The target is a DUF2187 domain-containing protein from Lactobacillaceae.

Target sequence: MAQISVGDRVKCQKNGNTDYDFYAKVEKIYENSAFVTITHYDLRDDINVAELQYRAVIALKKMKPAKPTAGEAKQLQAVSAAMLAE

Starting nanobody, numbered sequentially along the chain: QVQLVESGGGSVQAGGSLRLSCAASGSSISSYLMAWFRQAPGKGREGVAVIKDTAMYSDAVKGRFTISQDNAKNTLYLQMNSLKPEDTAMYYCAATFLVYVLTLGRLIPGLAYWGQGTQVTVSS

This is the structural model for those sequences.
Amino acid sequence: MAQISVGDRVKCQKNGNTDYDFYAKVEKIYENSAFVTITHYDLRDDINVAELQYRAVIALKKMKPAKPTAGEAKQLQAVSAAMLAE
Amino acid sequence: QVQLVESGGGSVQAGGSLRLSCAASGSSISSYLMAWFRQAPGKGREGVAVIKDTAMYSDAVKGRFTISQDNAKNTLYLQMNSLKPEDTAMYYCAATFLVYVLTLGRLIPGLAYWGQGTQVTVSS
């Protein structure tokens, strides 16, 4: 099916880790699953993703290559500026 | 999780240069908003430089310091030129994992990882 490699951006189906689908970055690939870092999630999973420390192991069959198209670039500059301010 | 180890600190006279390194392991630095912070004795920690695709600098160091990263070596750098005594501080490498809350439409800090720091001392 879809080829998944380390560093790929993926959309993951919900499972026992979260109540909603989420987007992630692949950190490590196993035989039938991957270790991912959650990058985009539904607010209703806020406690769930915090308890996971934004990490999950997800079956490869439950993910597909995808990049979210949110306007993150403008917010990145704001977050970066905030980090530089005292 | 990412582990960060700073090196390259030391003592130098004003006007001198130093290059700090932050070696990362456990995760790729390309996944993080990478930054240098510093803390002088008796003062709060302050941001020095931040990089995620593009670099930003505090006014205090703009034009004198350069942040860069080498993803192949998984290492963050800070080139410090024209050093002043007020640059004396413990310098920390930080990796901030940013997350996007889809239903809020907001990018927020998720987790931050810190090195133990490297001392820079600039004498007049």

All structures and effects here are computed, with each verdict resting on a predicted interface rather than an experiment.

## Variant 1: position 113

The first mutation takes the nanobody's CDR3 tyrosine 113 to leucine. The tyrosine hydrogen-bonds to the target's Arg55. The change is expected to hurt. Leucine makes no stable contact, and binder Leu111 loses target Gln53. Removing the polar side chain probably loosens this edge of the interface.

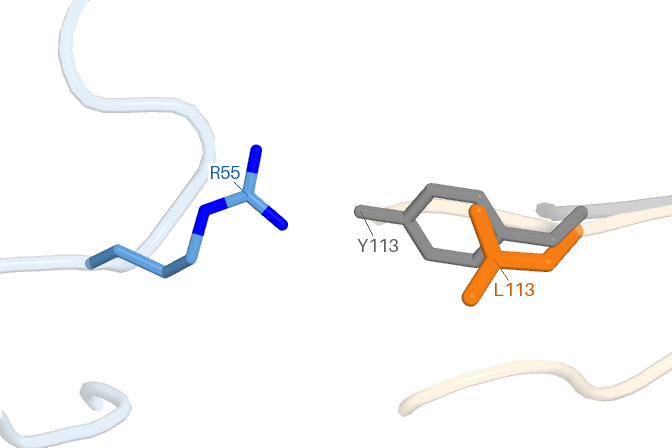
Tyrosine 113 to leucine near target Arg55, with the old side chain gray, the new one orange and target residues blue. The close-ups each come from a single predicted structure, whose polar contacts are dashed; the text goes by what most predictions agree on, which may be fewer bonds.

## Variant 2: position 96

CDR3 threonine 96, which only grazes the target's helical Met83, goes to isoleucine. This is predicted to improve binding, and the variant becomes the incumbent. Ile96 packs against Met83, while binder Phe37 loses that residue and binder Met56 loses target Ser80. A fully nonpolar side chain likely suits the methionine better than a hydroxyl does.

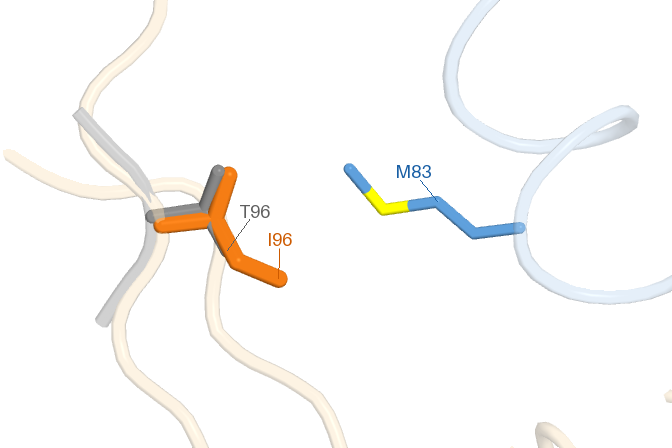
Threonine 96 to isoleucine beside target Met83.

## Variant 3: position 106

Here the mutation is arginine 106 to histidine, at a CDR3 position that brushes target Gln75. The prediction is that it impairs binding. Histidine is equally peripheral, but binder Gly105 loses its backbone hydrogen bond to Gln75, suggesting an indirect effect on loop shape.

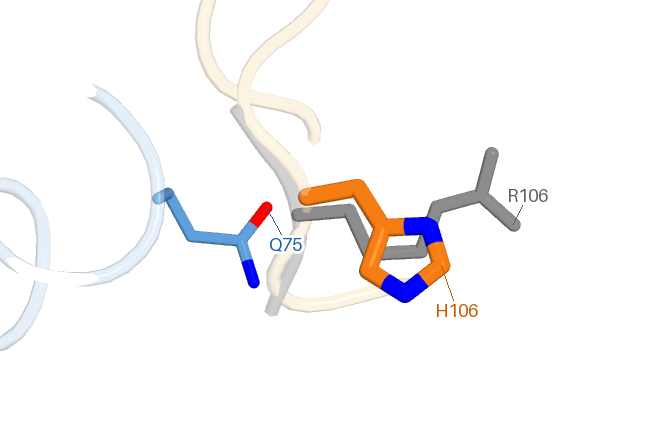
Arginine 106 to histidine near target Gln75.

## Variant 4: positions 56 and 58

Two CDR2 mutations come together: methionine 56 to histidine and serine 58 to methionine. Met56 rests on target Gln77 and Ala81, and Ser58 skims Leu84. Predicted binding is about unchanged, so the incumbent stays. His56 meets Gln77 and Ser80, while Met58 and the binder's framework reach Ala85. Binder Tyr113 loses its bond to Arg55, and gains and losses may cancel.

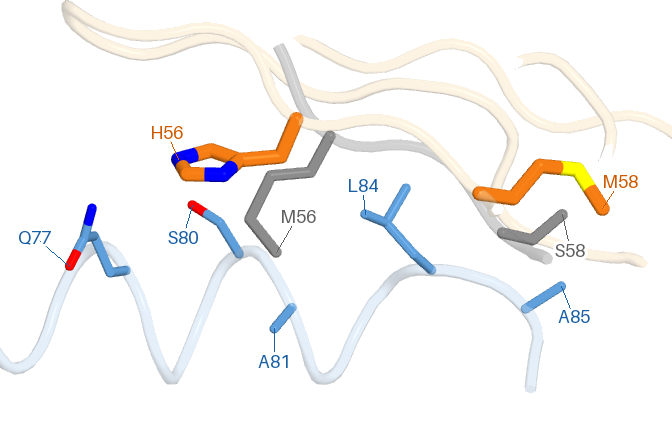
Methionine 56 to histidine and serine 58 to methionine, with target Gln77, Ser80, Ala81, Leu84 and Ala85.

## Variant 5: position 101

CDR3 valine 101, lying against target Tyr41 and Leu43, changes to isoleucine. The mutation is expected to help and joins Ile96 in the incumbent. Isoleucine keeps both partners, and its extra carbon probably fills this hydrophobic spot more fully. Binder Phe97 gains target Thr37. The bond from binder Tyr113 to Arg55 disappears, so it is evidently not essential.

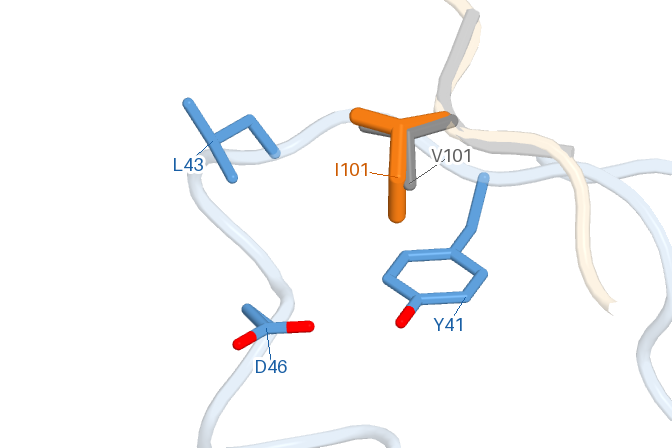
Valine 101 to isoleucine, with target Tyr41, Leu43 and Asp46.

## Variant 6: position 104

This variant takes leucine 104 to alanine, at a CDR3 site that packs against target Leu43. It is predicted to impair binding. Alanine holds no lasting contact, presumably because a methyl group cannot reach the target's leucine.

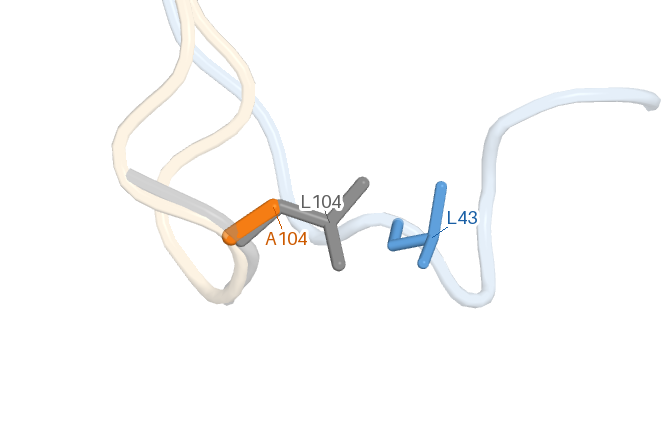
Leucine 104 to alanine beside target Leu43.

## Variant 7: position 97

CDR3 phenylalanine 97 covers target Thr37, Ile38, Thr39 and Tyr54. Changing it to histidine is expected to make little difference, and the incumbent stands. His97 retains Thr37 and Tyr54 and hydrogen-bonds to the Ile38 backbone, while binder Leu107 gains Glu72. The new bond may offset the reduced packing.

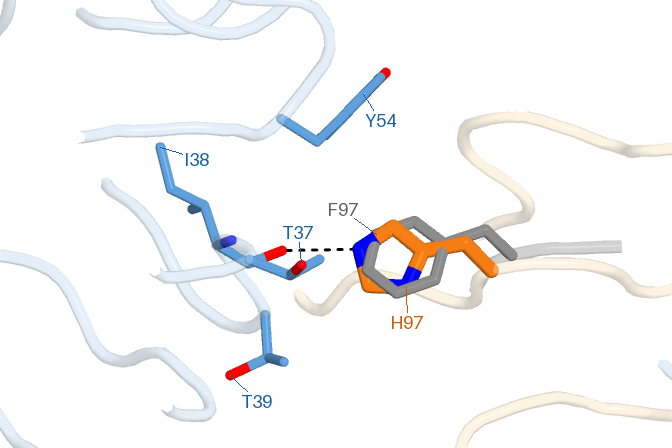
Phenylalanine 97 to histidine, with target Thr37, Ile38, Thr39 and Tyr54.

## Variant 8: position 105

Next is glycine 105 to glutamate, where the CDR3 backbone hydrogen-bonds to target Gln75. The predicted effect is neutral, and glycine stays. The bond survives and the new side chain finds no partner, which suggests it points away from the target.

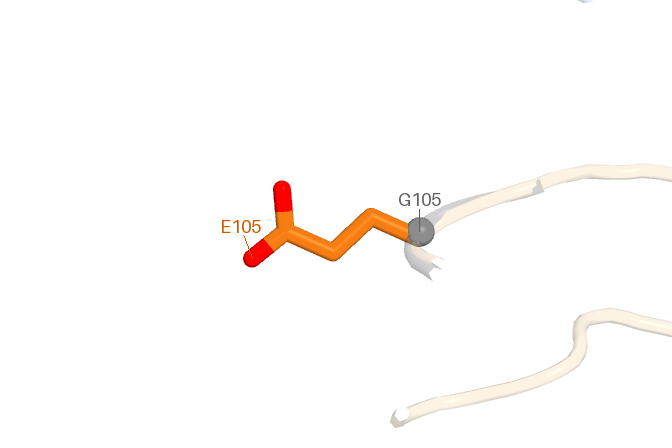
Glycine 105 to glutamate, with no target residue near enough to draw.

## Variant 9: positions 97 and 106

Phenylalanine 97 to tryptophan is paired with arginine 106 to histidine. Phe97 lies over target Thr37 to Thr39 and Tyr54, while Arg106 grazes Gln75. Together they are expected to hurt. Trp97 bonds to the Ile38 backbone and keeps both threonines but loses Tyr54; His106 remains marginal. That histidine was already unfavorable alone, so the tryptophan's own effect is uncertain.

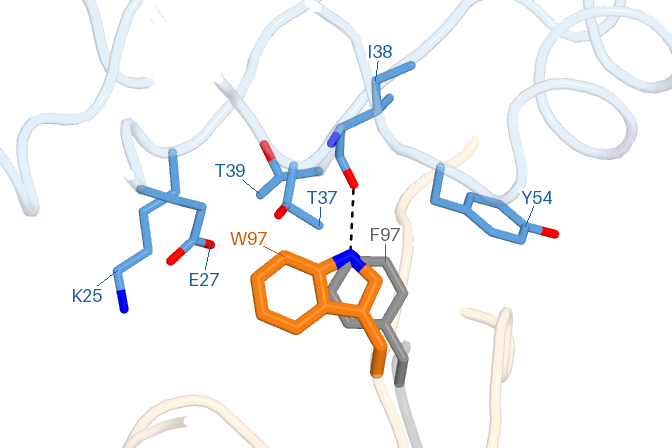
Phenylalanine 97 to tryptophan, with target Lys25, Glu27, Thr37, Ile38, Thr39 and Tyr54.

## Variant 10: positions 102 and 106

This variant combines leucine 102 to methionine with arginine 106 to tyrosine, both in CDR3. Leu102 packs on target Tyr23, His40 and Tyr41 and pairs with the Tyr41 backbone; Arg106 brushes Gln75. The pair is predicted to impair binding severely. Both positions keep their contacts, and binder Tyr113 even regains Arg55, so the contacts leave the loss unexplained.

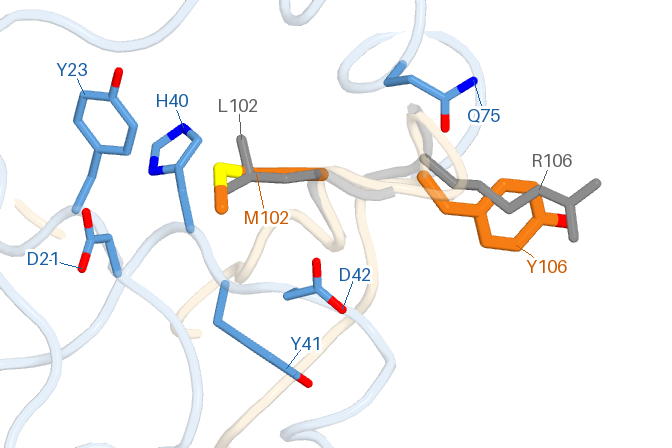
Leucine 102 to methionine and arginine 106 to tyrosine, with target Asp21, Tyr23, His40, Tyr41, Asp42 and Gln75.

## Variant 11: position 108

CDR3 isoleucine 108, which has no persistent target contact, goes to valine. No real change in binding is predicted, and the incumbent is kept. Valine also stays clear of the target, which probably explains the tolerance, although binder Ser31 loses its hydrogen bond to target Lys25.

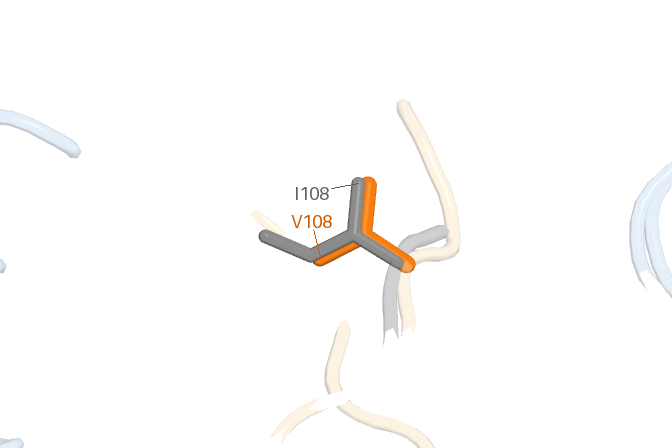
Isoleucine 108 to valine, with no target residue within drawing range.

## Variant 12: position 102

The single mutation leucine 102 to threonine alters the binder residue nestled against target Tyr23, His40 and Tyr41. It is expected to hurt. Threonine keeps the backbone pairing and adds a hydrogen bond to the Tyr41 backbone, but no longer reaches Tyr23. Nonpolar coverage of these rings seems worth more than the added bond.

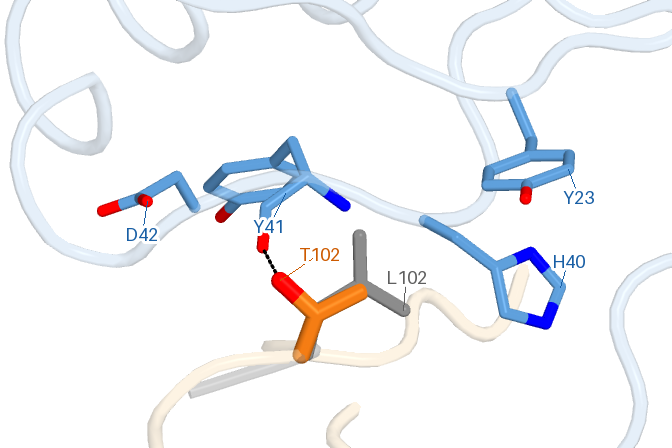
Leucine 102 to threonine, with target Tyr23, His40, Tyr41 and Asp42.

## Variant 13: position 104

The binder's leucine 104, in contact with target Leu43, now goes to glycine. Binding is predicted to suffer. That contact vanishes, as does the bond from binder Ser31 to target Lys25. Alanine and glycine together suggest that this position needs hydrophobic reach.

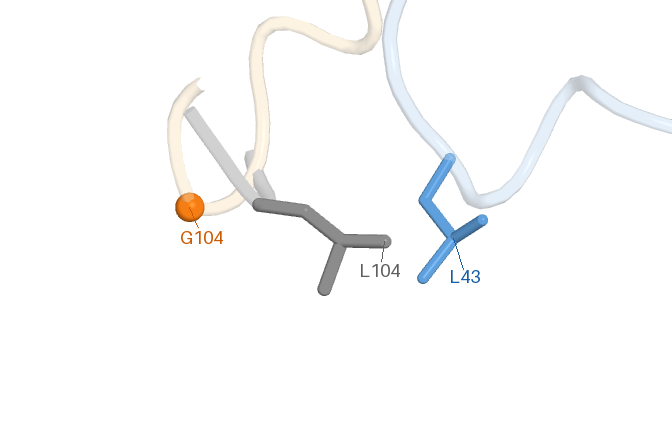
Leucine 104 to glycine beside target Leu43.

## Variant 14: positions 100 and 105

The CDR3 mutations are tyrosine 100 to histidine and glycine 105 to threonine. Tyr100 makes backbone bonds to target Thr39 and Tyr41 and packs on His40, Ala70 and Glu72; Gly105 bonds to Gln75. The combination is expected to hurt badly. The backbone bonds persist and binder Tyr113 regains Arg55, but His100 loses Ala70 and Glu72. Since position 105 accepted glutamate, the smaller ring is the likelier cause, though neither mutation is tested alone.

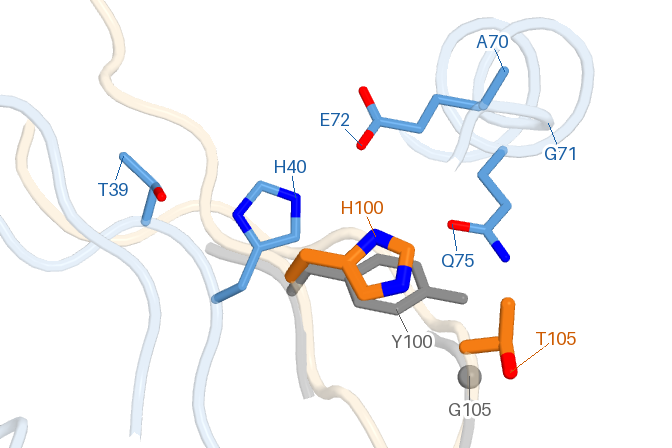
Tyrosine 100 to histidine and glycine 105 to threonine, with target Thr39, His40, Ala70, Gly71, Glu72 and Gln75.

## Variant 15: position 101

Isoleucine 101, the binder's contact with target Tyr41 and Leu43, becomes phenylalanine. The model predicts impaired binding. The ring keeps both partners and adds Asp46, and binder Pro109 gains Val79, but binder Thr103 loses its hydrogen bond to the Leu43 backbone. Phenylalanine probably overfills a site that isoleucine fits.

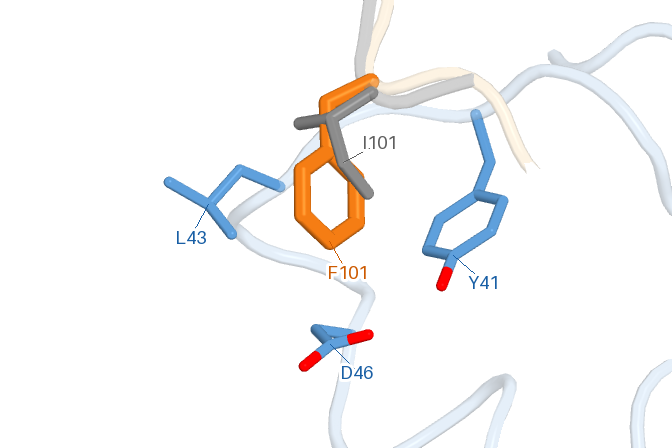
Isoleucine 101 to phenylalanine, with target Tyr41, Leu43 and Asp46.

## Variant 16: position 57

In CDR2, tyrosine 57 to aspartate replaces a residue at the fringe of target Leu84. This is expected neither to help nor to hurt and is not carried forward. Binder Met56 and Ser58 settle onto Leu84, while Asp57 is probably too peripheral for its charge to matter.

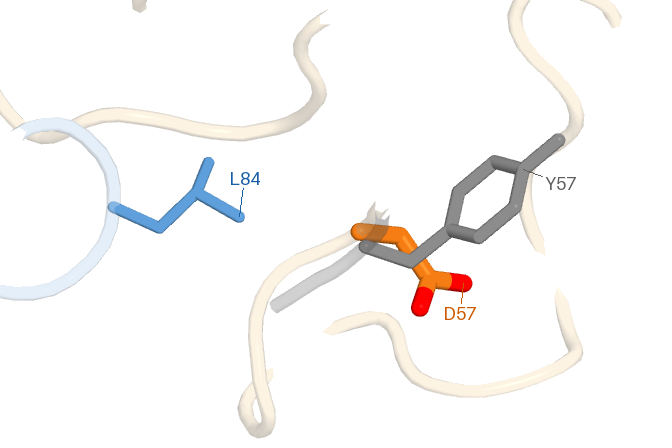
Tyrosine 57 to aspartate near target Leu84.

## Variant 17: positions 58 and 103

Serine 58 to tyrosine in CDR2 accompanies threonine 103 to phenylalanine in CDR3. Ser58 skims target Leu84, and Thr103 packs on Asp42 and hydrogen-bonds to the Leu43 backbone. The variant is predicted to impair binding. Tyr58 reaches Glu86 and binder Leu107 gains Glu72, but Phe103 loses the bond and hardly meets Asp42. The missing hydroxyl is a plausible cause, although the pairing prevents firm attribution.

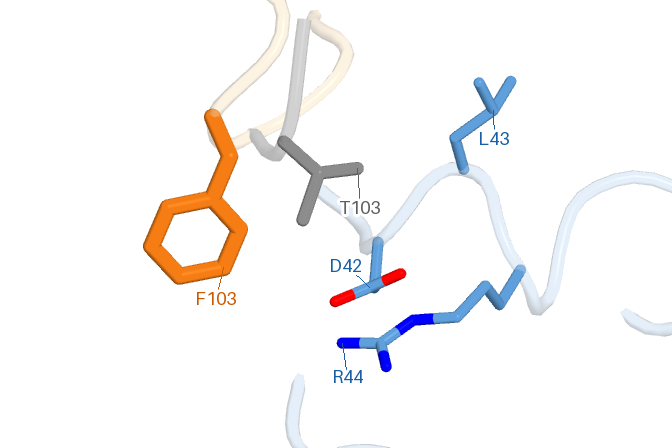
Threonine 103 to phenylalanine, with target Asp42, Leu43 and Arg44.

## Variant 18: positions 102 and 103

Adjacent binder residues change: leucine 102 to isoleucine and threonine 103 to methionine. Leu102 sits against target Tyr23, His40 and Tyr41, and Thr103 engages Asp42 and the Leu43 backbone. A large loss of binding is predicted. Ile102 keeps its contacts, whereas Met103 loses the hydrogen bond and most contact with Asp42. Binder Met56 also leaves Gln77. The lost bond may again matter, and isoleucine's different branching could add to the cost.

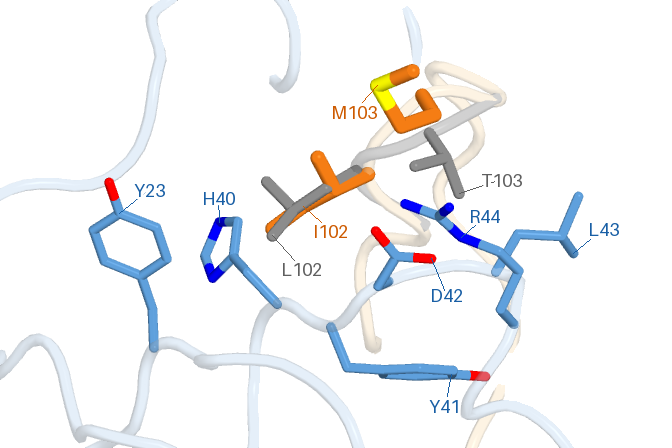
Leucine 102 to isoleucine and threonine 103 to methionine, with target Tyr23 and His40 through Arg44.

## Variant 19: positions 107 and 110

In CDR3, leucine 107 to methionine comes with glycine 110 to alanine. Leu107 packs on target Gln75, Leu76 and Val79, with a backbone bond to Gln75, while Gly110 grazes Tyr54. The pair is predicted to improve binding and enters the incumbent. Met107 keeps those contacts and adds Glu72, Ala110 packs on Tyr54, and binder Tyr100 gains Thr69 and Gln75. This apparently outweighs binder Gly105 losing its bond and Met56 losing Gln77. Methionine's reach and alanine's methyl could each contribute.

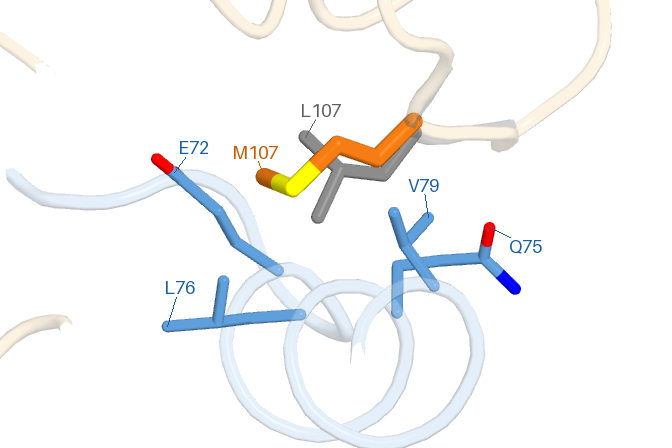
Leucine 107 to methionine, with target Glu72, Gln75, Leu76 and Val79.

## What the predictions favor

The best design is variant 19, carrying threonine 96 to isoleucine, valine 101 to isoleucine, leucine 107 to methionine and glycine 110 to alanine. Its interface is modelled with confidence, and its predicted binding is far better than the starting nanobody's.

Final sequence: QVQLVESGGGSVQAGGSLRLSCAASGSSISSYLMAWFRQAPGKGREGVAVIKDTAMYSDAVKGRFTISQDNAKNTLYLQMNSLKPEDTAMYYCAAIFLVYILTLGRMIPALAYWGQGTQVTVSS

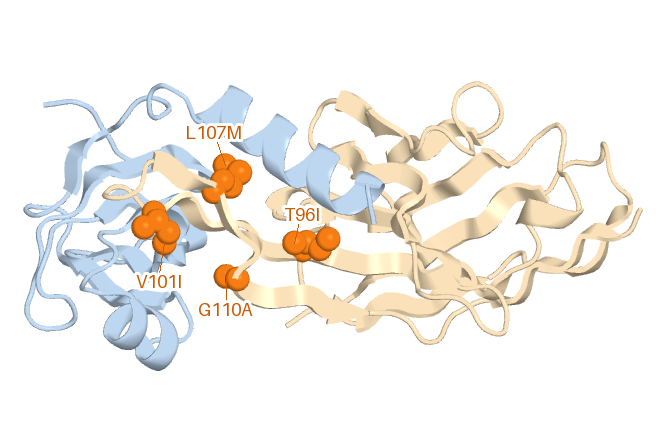
The final complex, with the target pale blue, the binder pale orange and the mutated side chains as orange spheres.

CDR3 carries most of the modelled interface, with binder positions 100 and 102 pairing their backbones with the target strand at Thr39 and Tyr41. Here the predictions favor tyrosine at 100, isoleucine at 101 against target Tyr41 and Leu43, leucine at 102 reaching Tyr23, threonine at 103 bonding to the Leu43 backbone, and leucine at 104. Support for 100 and 103 comes only from paired mutations.

Against the target's helix, they favor nonpolar side chains: Ile96 on Met83, and Met107 between Glu72 and Val79, tested together with Ala110 on the strand residue Tyr54. Binder positions 57, 105 and 108 tolerate the single changes tried, and 97 accepts histidine as well as phenylalanine.

The predictions argue against shrinking binder residues 102 or 104, putting phenylalanine at 101, or removing the hydroxyl at 103. Arg106 and Tyr113 are also best retained, despite having little direct contact in the final model. Modest hydrophobic additions that preserve the loop's hydrogen bonds to target residues 39 to 43 look the most promising.